How does a nanobody grip a surface that mixes greasy patches with charged side chains? Covering the first is favorable, but burying the second is costly unless polar partners replace the lost water. That is the problem posed by this site on a DNA binding protein. Structures and binding effects alike are computed here, and none has been measured.

The target sequence: MLEEKEYKAFMALAKSIRAGQDIRKEYGNDYRIENMVVFAGALHTAYIELYNNWPSVKEVYASLYKLQRHGLVNVNKRGRYRSASFGLSQKGIEYIKSLKGAK

The starting nanobody: QVKLEESGGGSVQAGGSLRLSCAASGHTYGILFMGWFRQVPGKEREGVARIRVRDGKTWYADSVRDRFTISQDNAKNTVYLQMNSLKLEDTAIYYCTLLGADLRGGYWAYDVWGQGTQVTVSS

Backbone model:
Amino acid sequence: MLEEKEYKAFMALAKSIRAGQDIRKEYGNDYRIENMVVFAGALHTAYIELYNNWPSVKEVYASLYKLQRHGLVNVNKRGRYRSASFGLSQKGIEYIKSLKGAK
Amino acid sequence: QVKLEESGGGSVQAGGSLRLSCAASGHTYGILFMGWFRQVPGKEREGVARIRVRDGKTWYADSVRDRFTISQDNAKNTVYLQMNSLKLEDTAIYYCTLLGADLRGGYWAYDVWGQGTQVTVSS
């Protein structure tokens, strides 16, 4: 289904969102996964952590927009910060669950 | 909000060393990562080094591995980039970056970039 680049970017997004949930819990601020968003910088960081590989920023964005076309990622418009934010779609959340429950 | 102040840039002969510093100031719930990118004019920004603040784990681009060392002083919210065995190819603007926690809205983390400091390596 996904090419390797898109799969790695998707897993990095999922990792980044989970890390954000953990941080919010530490501050007493529980936030549902479907409502979590990240900027590409946080995703880029998670990608490096997972794969010990430094993709270009353009490559990360390209993979995220392709994931959006597959319906796995939601992309929010750029705001005052000049950066788009990214979240998991419902289909993306279900995809993660299918990977974990591939048994 | 959070501000980054870089220092330590300058000119050096090939084979030499420089040490960059980046201090973070301002309000944040927490600093998650700090690091360095570099850019040669007309080219894409390139990652150099990153450190995870909570435990000090580091990552390096292949082009600088074993020559550059990132380190931190958490008491000062400061990171350093020790650059040894500098090459002509290391000439670039070096940007400090920070990934901070943000608990407002749907975001959990935000990027901050410094203004950049010039490093010039000559033969």

Numbering runs sequentially along each chain, with no antibody scheme. Each variant is built on, and compared with, the best so far, called the working design.

## Position 29

Does arginine in place of the binder's Tyr29 reduce predicted affinity? Yes, it does. This CDR1 tyrosine rests against the target's Tyr27 and hydrogen-bonds to it through the backbone. With arginine, no reliable binding arrangement emerges, perhaps because a flexible charge substitutes poorly for a ring.

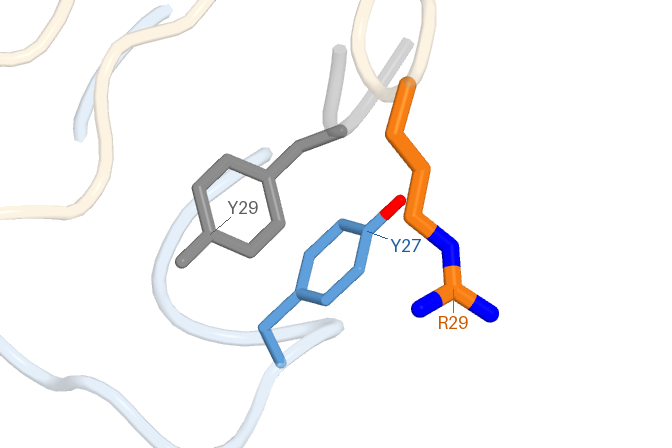
Arginine in place of Tyr29 near the target's Tyr27, with old side chains gray, new ones orange and target residues blue. These views use one predicted model apiece and draw its polar contacts as dashes; the text counts only contacts that most of the models share.

## Position 111

Is glutamate in place of Asp111, in CDR3, better, worse or equivalent? Better, by prediction, and it enters the working design. The contacts do not explain why. Aspartate hydrogen-bonds to the backbone of the target's Gly41, whereas glutamate only grazes that residue, and the binder's Tyr29 stops packing against the target's Tyr27.

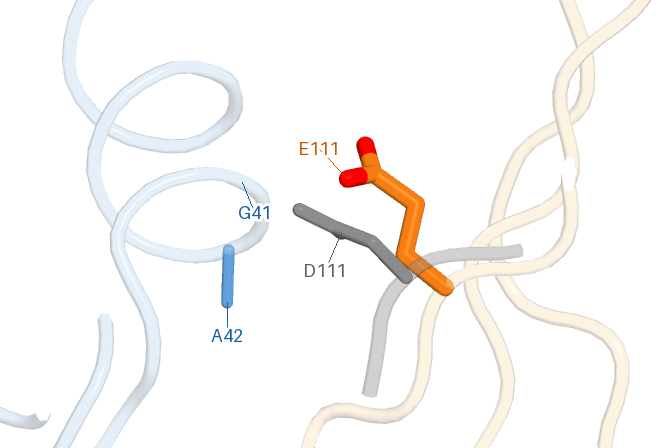
Glutamate in place of Asp111, beside the target's Gly41 and Ala42.

## Positions 102 and 107

How should we class arginine in place of Asp102 with valine in place of Tyr107? As far better in predicted binding, so both CDR3 changes stay. Position 102, previously without a stable contact, gains a backbone hydrogen bond to the target's Arg24, as does the binder's Arg104. Valine trades tyrosine's backbone bond to Arg24 for packing against the target's Val37, Val38 and Phe39, and the binder's Trp108 gains a backbone bond with Val37. The loop seems to seat more closely, though neither change can be credited alone.

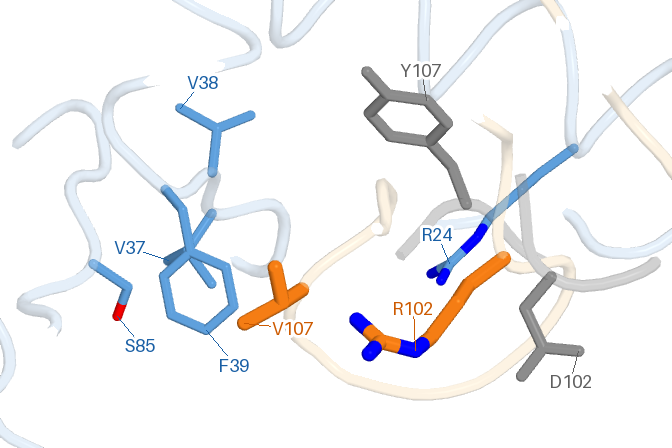
Arginine in place of Asp102 and valine in place of Tyr107 near the target's Arg24, Val37 and Phe39, with the old binder laid onto the new pose.

## Positions 59 and 99

What word describes arginine in place of Trp59 with histidine in place of Leu99? Decline, and a large one, in predicted binding. The CDR2 tryptophan covers the target's Ile48, Glu49 and Asn52, and the CDR3 leucine covers its Ala42 and Thr45. The variant has no dependable pose, possibly because both packing residues become polar.

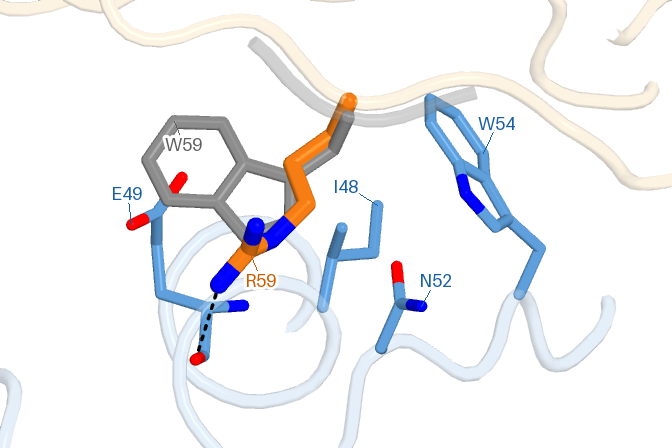
Arginine in place of Trp59, near the target's Ile48, Glu49 and Asn52.

## Positions 32 and 33

Would tyrosine in place of Leu32 with leucine in place of Phe33 outcompete the working design? No, it is predicted to lose badly. In CDR1, tyrosine still touches the target's Ile23 and adds a hydrogen bond to its Glu49, while position 33 keeps the target's Thr45 but loses Glu49. Elsewhere, the binder's Arg54 gains a salt bridge to the target's Glu26, and Leu103 loses a backbone bond to the target's Asn29. New polar contacts need not mean a better fit.

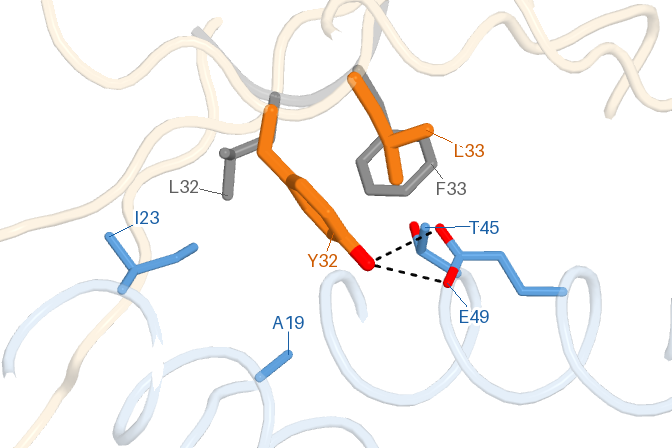
Tyrosine in place of Leu32 and leucine in place of Phe33, near the target's Ile23, Thr45 and Glu49.

## Positions 106 and 108

Does proline in place of Gly106 with leucine in place of Trp108 reduce predicted affinity? No, it raises it, and both are carried forward. Each position keeps its backbone bond with the target's Val37. Leucine gives up tryptophan's contacts with the target's Ser16 and Ile23, but reaches Ile17 and Arg24 while retaining Gly20, Met36 and Val38. The binder's Ala101 now meets Ile23, and its Val107 backbone bonds to Arg24. Proline may stiffen the loop and leucine may suit the hydrophobic patch, but their effects are not separated.

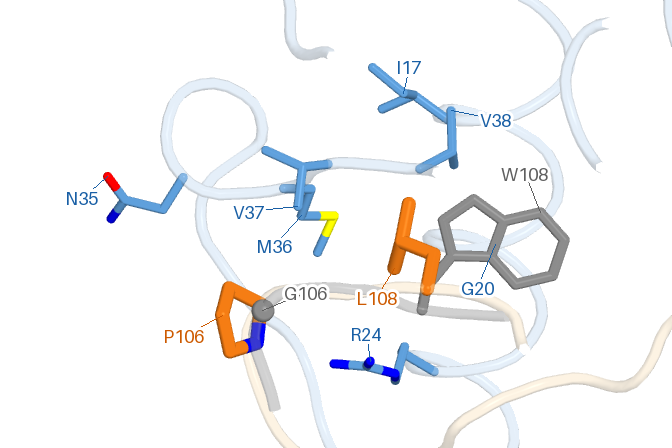
Proline in place of Gly106 and leucine in place of Trp108, near the target's Ile17, Gly20, Arg24 and Val37.

## Position 32

Is alanine in place of Leu32 a better binder, a worse one or an equal? Worse, as modelled. Leucine leans on the target's Ile23, and alanine makes no lasting contact, which may account for the loss.

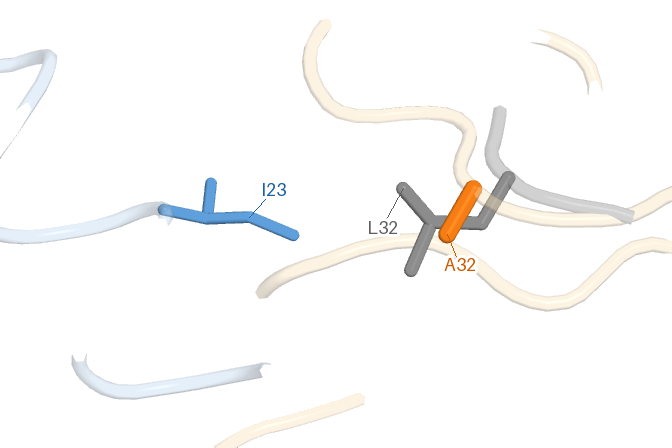
Alanine in place of Leu32, near the target's Ile23.

## Position 107

Better, worse or a tie for leucine in place of Val107? A predicted tie, so valine stays. Leucine keeps the backbone bond to the target's Arg24 and the packing on Val37 and Phe39, adding Val38 and Tyr81. However, the binder's framework Phe37 leaves the target's His44, perhaps offsetting the gain.

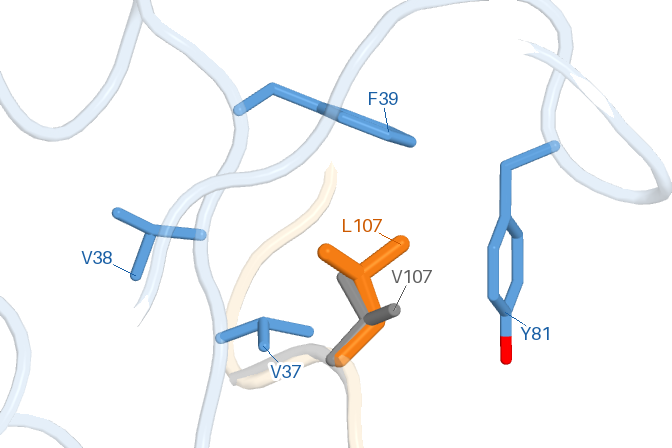
Leucine in place of Val107, among the target's Val37, Val38, Phe39 and Tyr81.

## Positions 104 and 105

What follows from glutamine in place of Arg104 with lysine in place of Gly105? Decline, predicted to be steep. Both original residues offer backbone bonds to the target's Arg24, and the variant finds no convincing pose. The loop may need a shape that glycine permits.

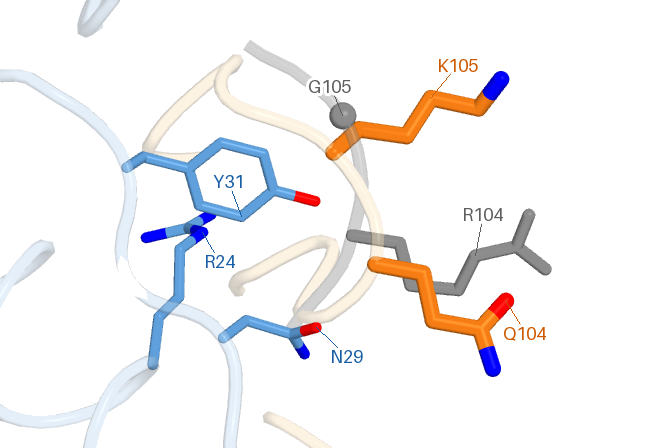
Glutamine in place of Arg104 and lysine in place of Gly105, near the target's Arg24, Asn29 and Tyr31.

## Positions 103 and 107

Could valine in place of Leu103 with serine in place of Val107 beat the working design? No, it is expected to fall far behind. Position 103 still touches the target's Tyr27, but its backbone bond moves from Arg24 to Asn29. Serine keeps its own bond to Arg24 but loses the target's Val37 and Phe39. Either loss could matter.

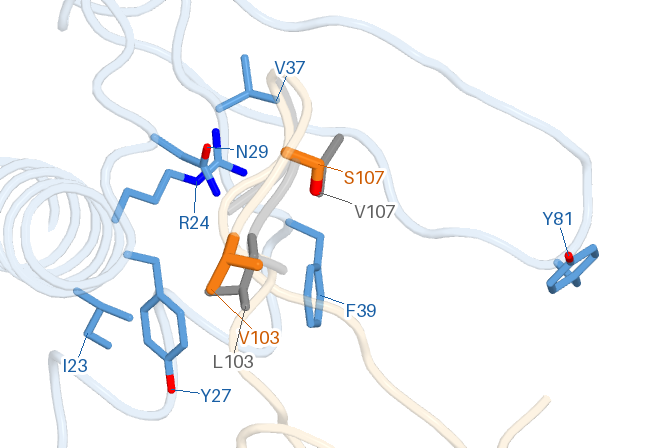
Valine in place of Leu103 and serine in place of Val107, near the target's Arg24, Tyr27, Val37 and Phe39.

## Position 107 again

Does histidine in place of Val107 lower predicted affinity? No, it leaves it about the same, and valine remains. Histidine preserves the bond to the target's Arg24 and the packing on Val37 and Phe39, suggesting that a polar ring can cover this patch too.

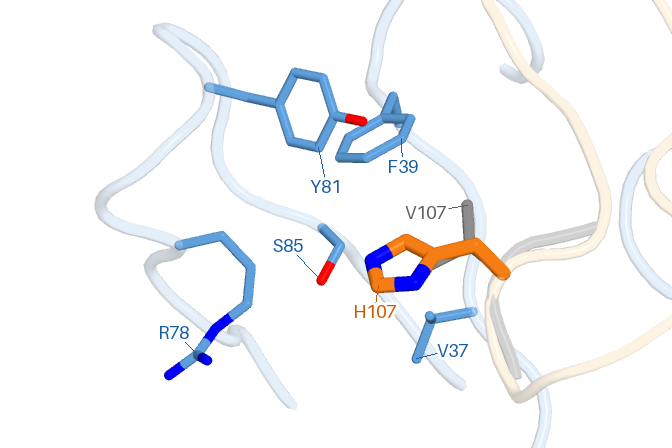
Histidine in place of Val107, near the target's Val37 and Phe39.

## Position 52

How does histidine in place of Arg52 compare? It is a worse binder, by prediction. The CDR2 arginine forms a salt bridge with the target's Glu49, which the shorter, mostly neutral histidine loses. A new bridge from the binder's Arg54 to the target's Glu26 apparently does not compensate.

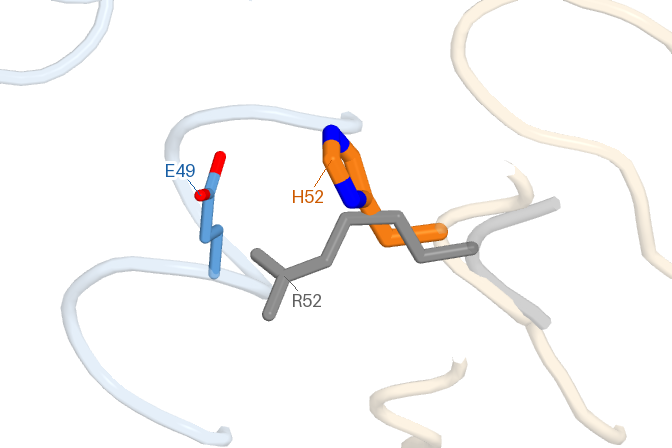
Histidine in place of Arg52, near the target's Glu49.

## Position 32 again

Which label fits serine in place of Leu32: better, worse or tie? A tie, as computed, so leucine stays. Serine only brushes the target's Ile23. Full packing there therefore looks dispensable, and the contacts do not explain why serine fares better than alanine.

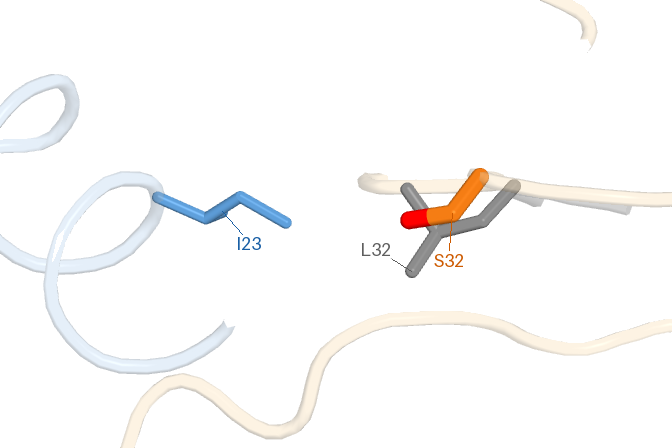
Serine in place of Leu32, near the target's Ile23.

## Position 99

What verdict sums up proline in place of Leu99? Decline, and the predicted drop is large. Leucine sits against the target's Ala42 and Thr45, while the proline variant has no trustworthy pose. Proline may both remove that packing and distort the base of CDR3.

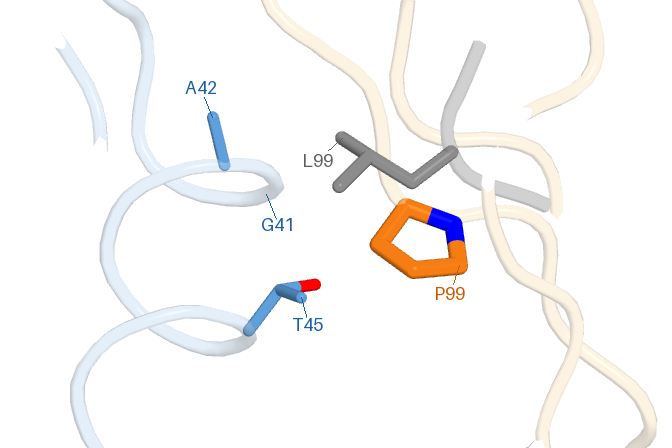
Proline in place of Leu99, near the target's Gly41, Ala42 and Thr45.

## Positions 52 and 111

Would leucine in place of Arg52 with aspartate in place of Glu111 win against the working design? No, it is predicted to lose. The salt bridge to the target's Glu49 disappears, while either acid at 111 merely skims the target's Gly41. Earlier single changes at both positions suggest that each could contribute.

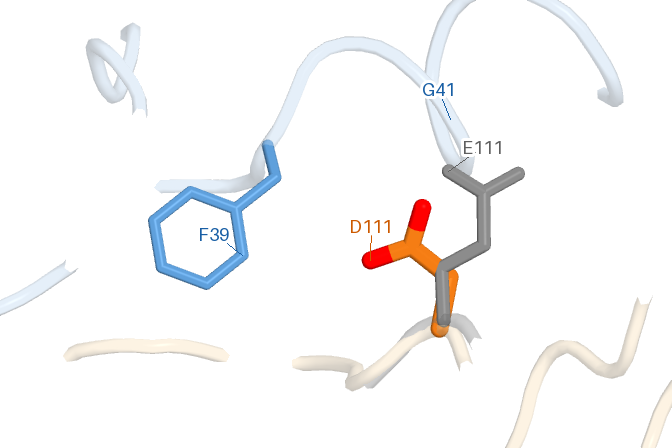
Aspartate in place of Glu111, near the target's Phe39 and Gly41.

## Positions 32 and 104

Does phenylalanine in place of Leu32 with leucine in place of Arg104 weaken predicted binding? Yes, it does. The packing on the target's Ile23 and the backbone bond to its Arg24 both survive, so the contacts leave the decline unexplained.

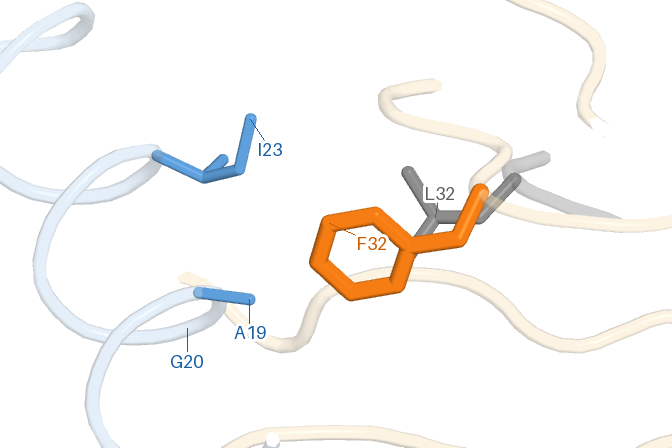
Phenylalanine in place of Leu32, near the target's Ala19, Gly20 and Ile23.

## Positions 32 and 106

Is phenylalanine in place of Leu32 with leucine in place of Pro106 better, worse or equivalent? Far worse, as modelled. Contacts with the target's Ile23 and Val37 persist, but the binder's Phe37 leaves the target's His44. Losing proline's rigidity may matter, though phenylalanine could share responsibility.

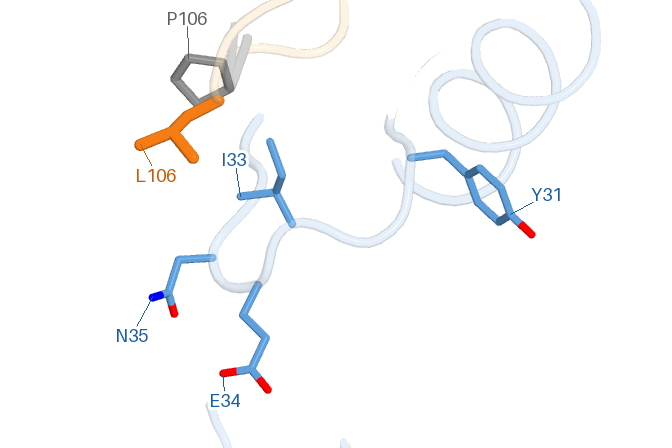
Leucine in place of Pro106, near the target's Tyr31, Ile33, Glu34 and Asn35.

## Positions 103 and 106

How should we class aspartate in place of Leu103 with glycine in place of Pro106? As far worse in predicted binding. The original pair touches the target's Tyr27 and bonds to its Arg24 and Val37, but the variant settles into no credible pose. Earlier designs tolerate glycine here, which casts suspicion on placing a charge against Tyr27, without proving it.

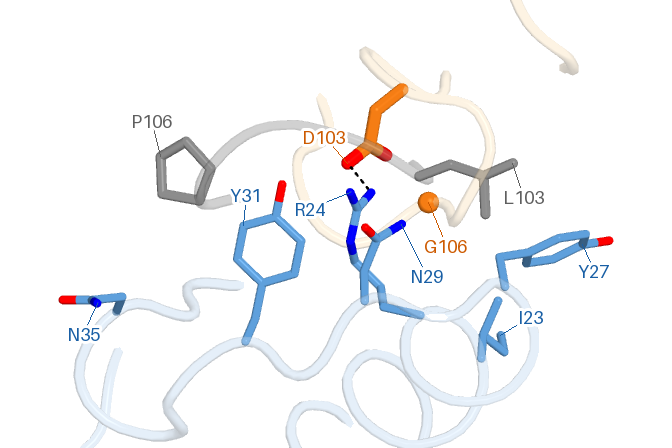
Aspartate in place of Leu103 and glycine in place of Pro106, near the target's Arg24, Tyr27 and Asn35.

## Position 105

What comes of arginine in place of Gly105? Decline, a severe one by prediction. Glycine's backbone bonds to the target's Arg24, and with arginine no reliable pose remains. Together with the lysine variant, this suggests that a long, positive side chain does not fit this turn.

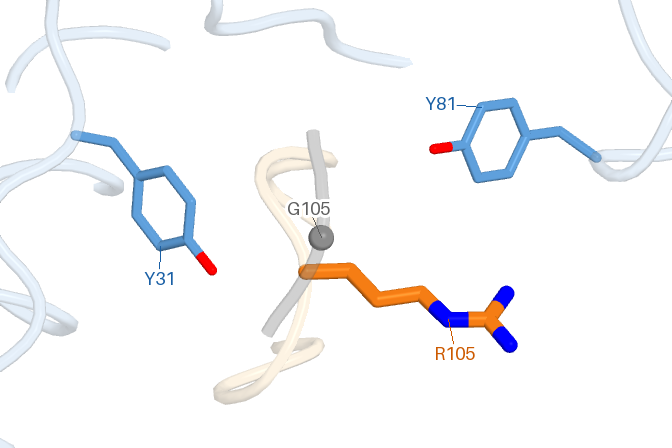
Arginine in place of Gly105, near the target's Tyr31 and Tyr81.

## What the target asks for

The best design carries Arg102, Pro106, Val107, Leu108 and Glu111, all in CDR3. It is predicted to bind far better than the start, with moderate confidence in its interface.

Its sequence: QVKLEESGGGSVQAGGSLRLSCAASGHTYGILFMGWFRQVPGKEREGVARIRVRDGKTWYADSVRDRFTISQDNAKNTVYLQMNSLKLEDTAIYYCTLLGARLRGPVLAYEVWGQGTQVTVSS

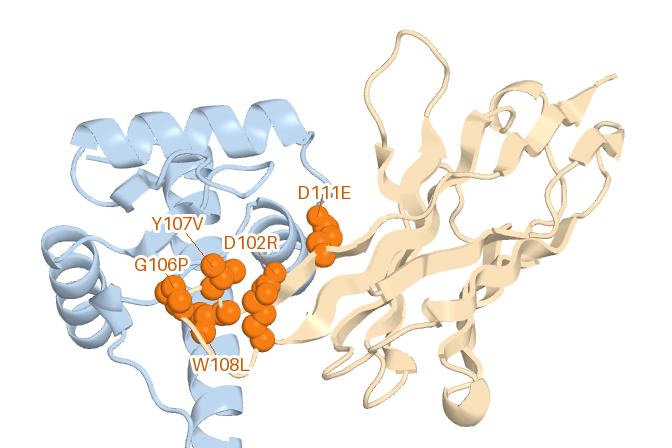
The final complex, with the target pale blue, the binder pale orange and side chains that differ from the start as orange spheres.

The predictions favor a CDR3 whose backbone does much of the polar work, bonding to the target's Arg24 from positions 102 to 105 and 107, and to its Val37 from 106 and 108. Glycine at 105 and proline at 106 appear to suit that shape. Around it, they favor leucines at 99, 103 and 108 for hydrophobic packing, and valine, leucine or histidine at 107 to cover the target's Val37 and Phe39. Glutamate is preferred at 111, for unclear reasons.

Outside CDR3, they favor the binder's Arg52 opposite the target's Glu49, with the aromatic Phe33 and Trp59 packing nearby, though these two are changed only in pairs. Position 32 accepts leucine or serine. The predictions argue against proline at 99, long positive side chains at 105, arginine at 29 and losing the salt bridge at 52.